Biochemist: The target is a winged helix-turn-helix transcriptional regulator from Planctomycetales bacterium ZRK34.

Target sequence: MTRPIMSDADRADGFRGLSHPLRRKVLSLLAKGDCTVTALQEALNVSQPVLSRHLAVLRETGLVEDRKAGQQRIYRLRRPAVRRLTKWLRQLGA

Starting minibinder: SAEDARWQRRFRELARRESPFFRDRLRSGAASGEVDPDAAEAVRAFDELKRRLDSGDTRDLKKLRRRFRRGIRSLVAYLEKLLA

In silico complex, binder last:
Amino acid sequence: MTRPIMSDADRADGFRGLSHPLRRKVLSLLAKGDCTVTALQEALNVSQPVLSRHLAVLRETGLVEDRKAGQQRIYRLRRPAVRRLTKWLRQLGA
Amino acid sequence: SAEDARWQRRFRELARRESPFFRDRLRSGAASGEVDPDAAEAVRAFDELKRRLDSGDTRDLKKLRRRFRRGIRSLVAYLEKLLA
Repeated sequence: MTRPIMSDADRADGFRGLSHPLRRKVLSLLAKGDCTVTALQEALNVSQPVLSRHLAVLRETGLVEDRKAGQQRIYRLRRPAVRRLTKWLRQLGA
Repeated sequence: SAEDARWQRRFRELARRESPFFRDRLRSGAASGEVDPDAAEAVRAFDELKRRLDSGDTRDLKKLRRRFRRGIRSLVAYLEKLLA
């Protein structure tokens, strides 16, 4: 009996993160550099409640992480997680 | 062929492990307008391939497999751009 390298939940959650156009735009912005919630909101021209919901999904999928910097939250891309998802999808699409 | 058999084995493994969660999450997103077109195309091709393989109808699987692979490869290309 062997354990899979990635769990089904990890693969499914990462795919869920990619499944919405707004979340893909967030990821593209974070690939260019860490962003505050305000910077993301302004760049994407969306309300804060809408953005917060999508950021929560992205955190749950493991594709992004956040940290406090004073009274701001700063988001960044979790590149190792994105690389793992890419490798898995590449094998699936081979 | 050996290549086809290997691919079908990978696909059957995916269909067994991912199907309920994969489809449920994308269907929920579609209802709320959250489904990405590339993901939706991959899911549609996935569903049809699974249905065809389960029923033993192997006609035109090459075309369906190509559509599935194309959807997945589109997502891969996007992710590779993020990592560049």

Structural biologist: All structures and outcomes here are a model's predictions, not measurements.

Biochemist: What does the binder swap L79->H do?

Structural biologist: That candidate scores below the starting design, our template. L79, in helix 4, rests against target L18, L85 and T86. Histidine also reaches target V82 and L89, but its polar ring probably suits this greasy patch poorly.

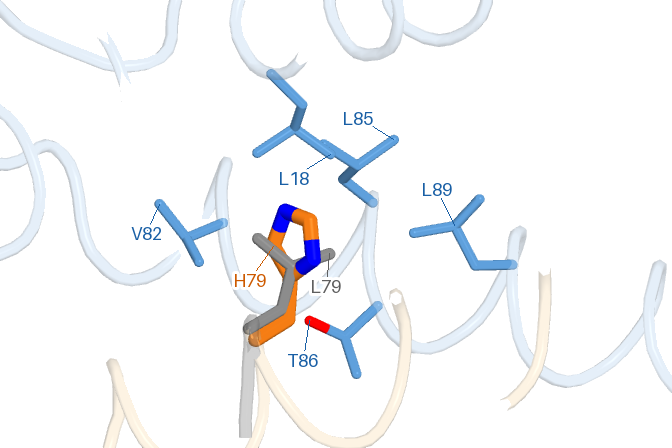
L79->H beside target L18, V82, L85 and L89, with the old side chain gray, the new orange and the target blue. Each close-up shows one of several predicted models, with close polar atoms joined by dashes; the text goes by what most predictions agree on, which may be fewer bonds.

Biochemist: And E34->D with V43->I?

Structural biologist: The calculation has no real preference, so the template stays. Shortening loop residue 34 loses its contact with target H20, while position 43 in helix 3 makes no lasting contact either way.

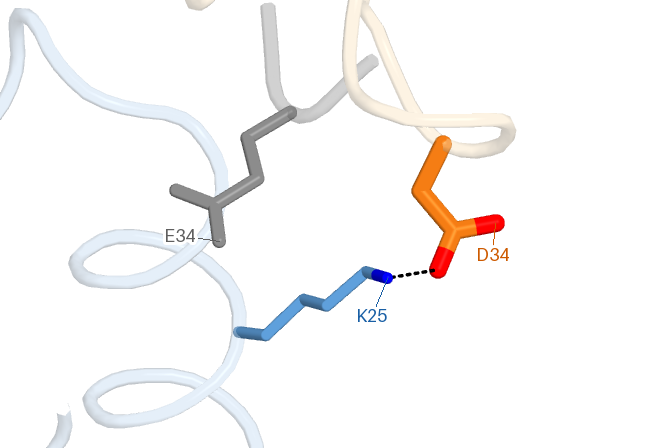
E34->D near target K25, with the old binder overlaid on the new pose.

Biochemist: What about E34->D with L75->Q?

Structural biologist: This pair is more likely to bind, by the model, and becomes the template. D34 touches target H20 and P21. In helix 4, glutamine keeps leucine's contact with target F15, adds L18 and hydrogen-bonds to R24. It plausibly suits this border between greasy and charged surface, though neither swap is isolated.

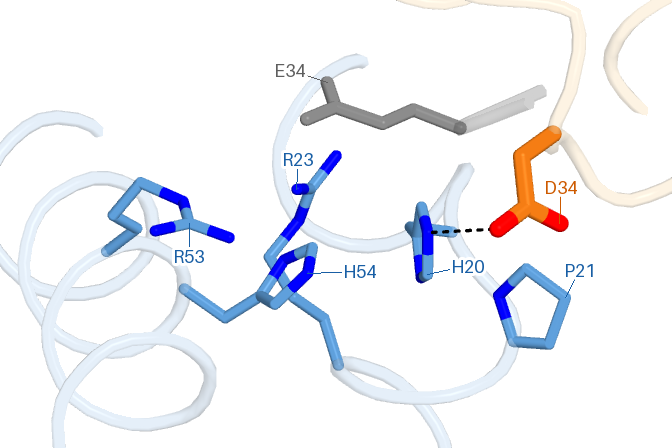
E34->D with target H20, P21 and R23.

Biochemist: Next, R25->K and L79->R?

Structural biologist: They are disfavored by the calculation. In helix 2, lysine loses arginine's contacts, including a salt bridge to target D13. R79 puts a charge among target L18, V82, L85 and L89, which may be costly, and binder Q75 loses its hydrogen bond.

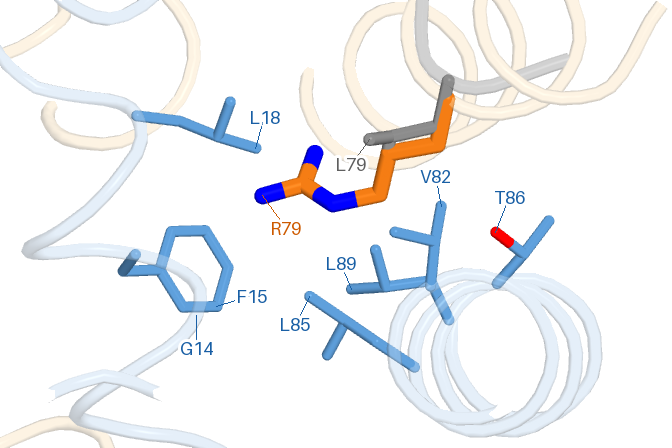
L79->R among target L18, V82, L85 and L89.

Biochemist: How do D36->S and L83->F fare?

Structural biologist: Below the template. The binder's D36 loop makes a backbone hydrogen bond with target S19 and lies against R24; serine keeps neither contact. In helix 4, F83 retains leucine's contacts with target V82 and R83 and adds R79. The loosened loop may be responsible, but the swaps aren't separated.

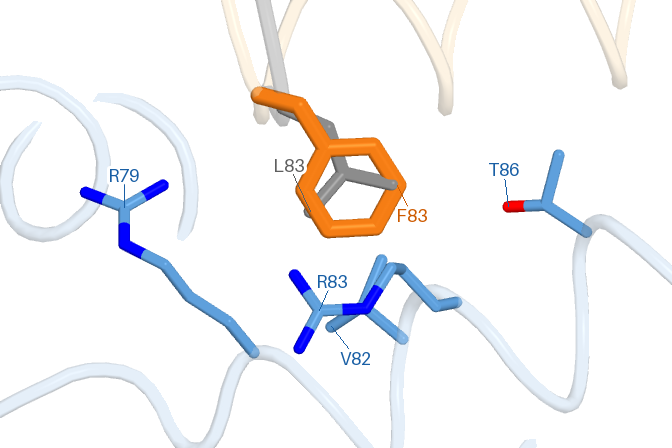
L83->F beside target R79, V82 and R83.

Biochemist: And Y78->V alone?

Structural biologist: It scores level with the template, which stays. This helix 4 tyrosine hydrogen-bonds to the backbone of target R24. Valine still touches R24 without that bond, so the bond seems dispensable.

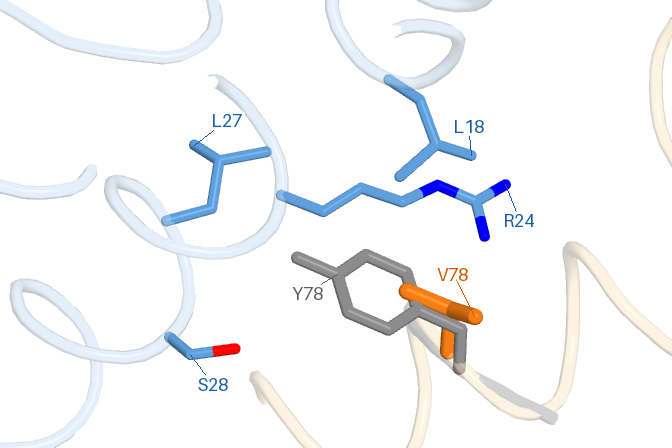
Y78->V with target L18, R24, L27 and S28.

Biochemist: What happens with I72->Y?

Structural biologist: The candidate is far less likely to bind, by the model. I72, in helix 4, nestles among target F15, L89, L92 and G93. Tyrosine loses G93, the binder shifts, and its D36 leaves target R24. The ring is probably too bulky for this hollow.

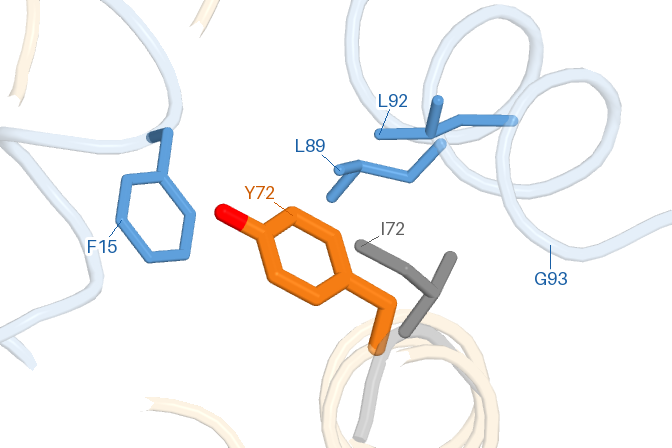
I72->Y among target F15, L89, L92 and G93.

Biochemist: How about E18->L with F21->P?

Structural biologist: The score hardly moves, and the template stays. Leucine removes a loop charge near the like-charged target D8 but only grazes A12. Proline gives up helix 2's contact with target A9. These effects may be minor, or may cancel.

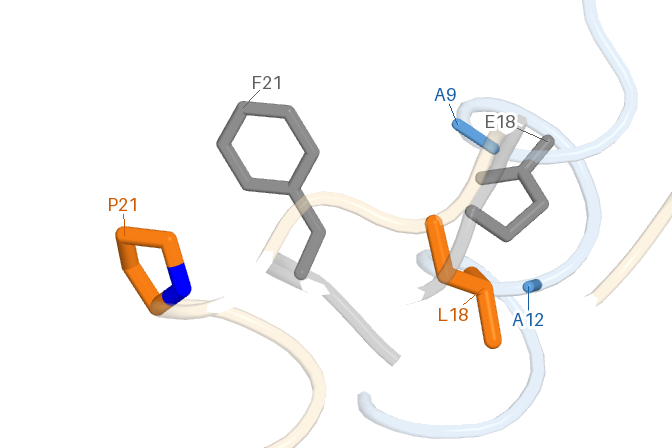
E18->L and F21->P near target A9 and A12, with the old binder overlaid.

Biochemist: And F68->Y with L83->A, both in helix 4?

Structural biologist: The calculation disfavors them. Y68 meets target L92 as phenylalanine does. A83 still touches target V82, but trades leucine's packing against R83 for a backbone hydrogen bond. Binder I72 also loses target F15 and L92, so thinner hydrophobic packing is a plausible cause.

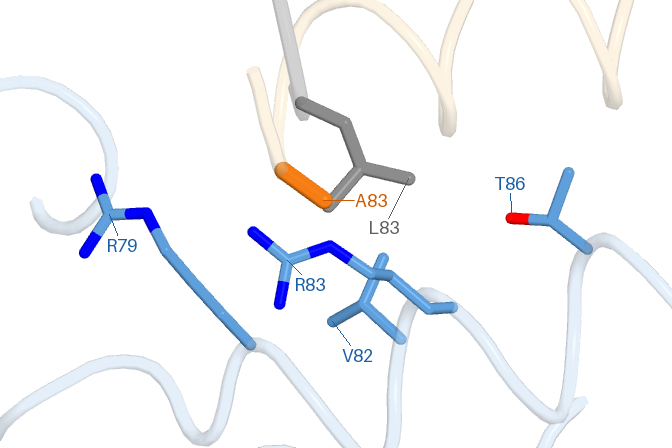
L83->A beside target R79, V82 and R83.

Biochemist: What does A42->M do?

Structural biologist: It scores about even, leaving the template unchanged. Methionine reaches from helix 3 to target F15, which alanine doesn't, but binder I72 loses F15. One contact may simply replace another.

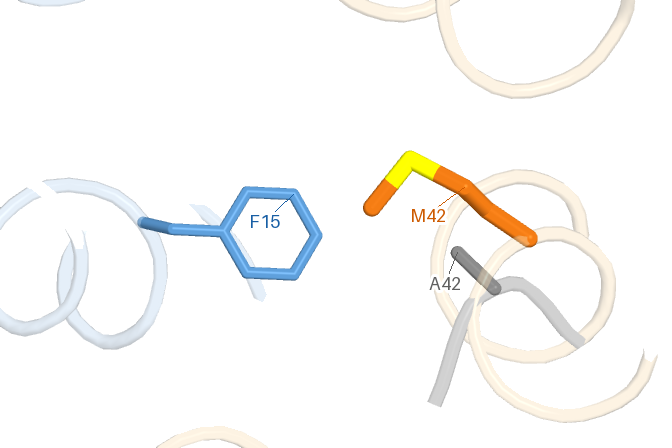
A42->M beside target F15.

Biochemist: And Q75->G?

Structural biologist: Binding becomes less likely, by the model. Glycine forfeits the contacts with target F15 and L18 and the hydrogen bond to R24, and may also weaken helix 4. That supports a real role for glutamine.

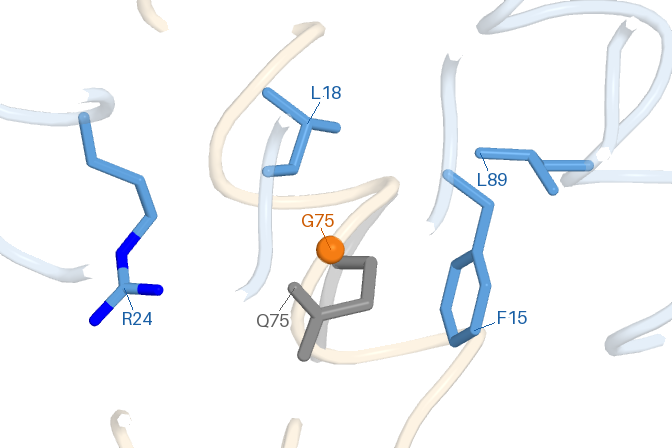
Q75->G with target F15, L18, R24 and L89.

Biochemist: What about R25->Q?

Structural biologist: It is neither favored nor disfavored, so the template stays. Glutamine loses the salt bridge to target D13, but also removes a positive charge near target R16. Attraction and repulsion may have roughly balanced.

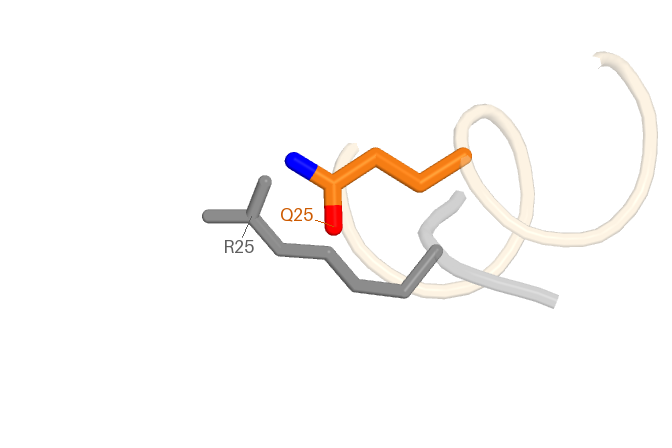
R25->Q with the old binder overlaid and no target residue near enough to draw.

Biochemist: Next, D36->Y with F68->I?

Structural biologist: This candidate scores below the template. Y36 loses the backbone bond to target S19 and merely brushes R24, while I68 lets go of target L92. Binder I72 and Q75 both lose target F15. Either swap could be responsible.

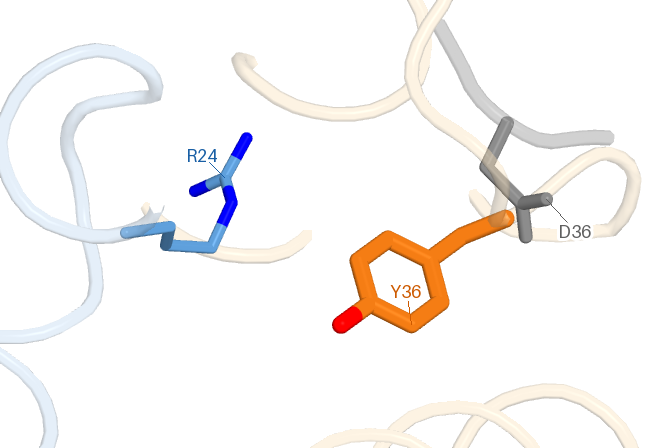
D36->Y near target R24, with the old binder overlaid.

Biochemist: And R25->Q with Y78->F?

Structural biologist: By the model, binding is about as likely as before, and the template stays. Q25 now hydrogen-bonds to target R16 instead of pairing with D13. F78 lacks the hydroxyl and its bond, but lies against target R24 and L27. Again the hydroxyl looks optional.

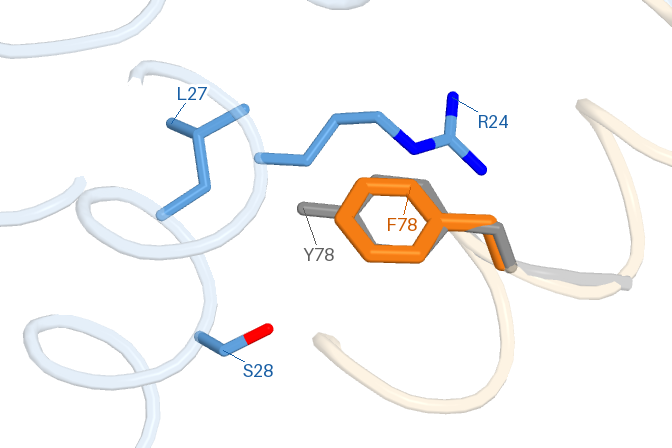
Y78->F with target R24, L27 and S28.

Biochemist: What does F22->Y do?

Structural biologist: The calculation favors it, making it the new template. In helix 2, phenylalanine contacts target W88, whereas tyrosine only skims D13. The binder repositions: in helix 1, F11 gains target L92, and L14 gains Q91 and a backbone hydrogen bond with W88. Tyrosine's own contacts don't explain the gain; the new placement might.

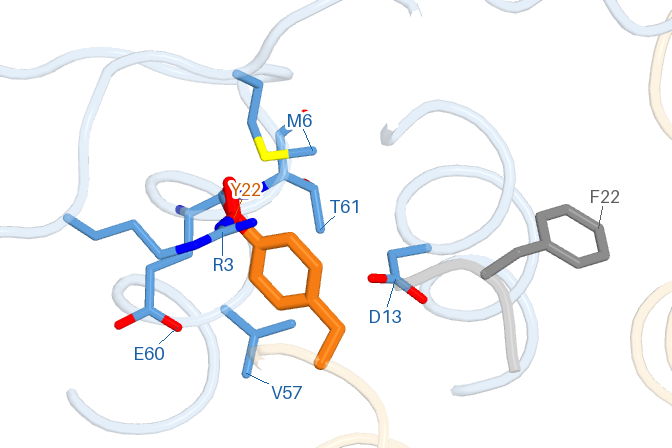
F22->Y near target D13, V57 and E60, with the old binder overlaid.

Biochemist: And S28->E with K63->R?

Structural biologist: They score below the template. E28, in helix 2, gains a salt bridge to target R23 where serine has no lasting contact. Position 63 in helix 4 stays off the target, and binder R65 loses its hydrogen bond to target A94's backbone. The contacts don't clearly explain the drop.

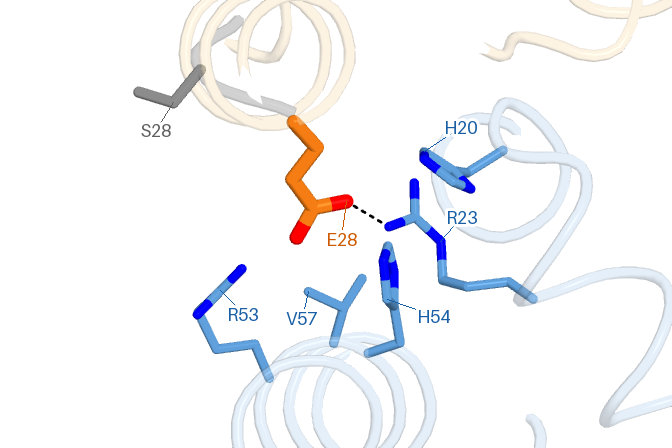
S28->E near target H20, R23 and R53, with the old binder overlaid.

Biochemist: Which design comes out best overall?

Structural biologist: The one carrying E34->D, L75->Q and F22->Y. It scores far above the start, and its interface is predicted with confidence.

Final sequence: SAEDARWQRRFRELARRESPFYRDRLRSGAASGDVDPDAAEAVRAFDELKRRLDSGDTRDLKKLRRRFRRGIRSQVAYLEKLLA

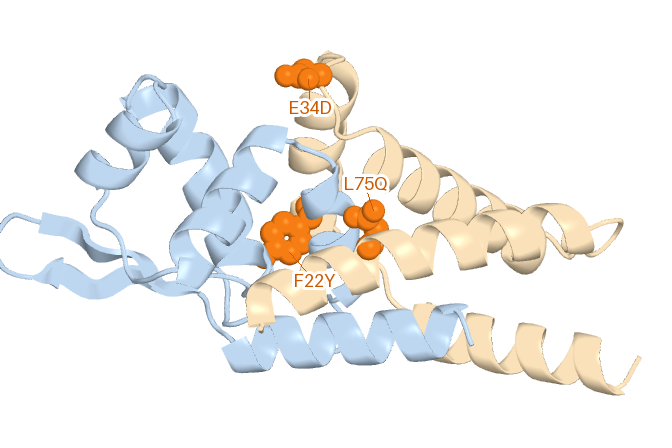
The final complex, with the target pale blue, the binder pale orange and the changed side chains as orange spheres.

Biochemist: So what does this target want from a binder?

Structural biologist: The predictions favor a hydrophobic face covering target F15, L18, V82, L85, L89 and L92. Binder helix 4 supplies much of it through F68, I72, V76, L79 and L83, helped by F11, L14 and F46 from other helices. Position 72 appears to need a compact aliphatic side chain, and 79 a nonpolar one.

At the edge, the predictions favor binder Q75 hydrogen-bonding to target R24, and the D36 loop holding target S19 and R24, although D36 is only ever swapped alongside another residue. Tyrosine is preferred over phenylalanine at binder position 22, while 25, 42 and 78 tolerate some change.

They argue against tyrosine at 72, histidine or probably a charge at 79, and glycine at 75. An extra contact or salt bridge does not by itself make a design more likely to bind, by the model.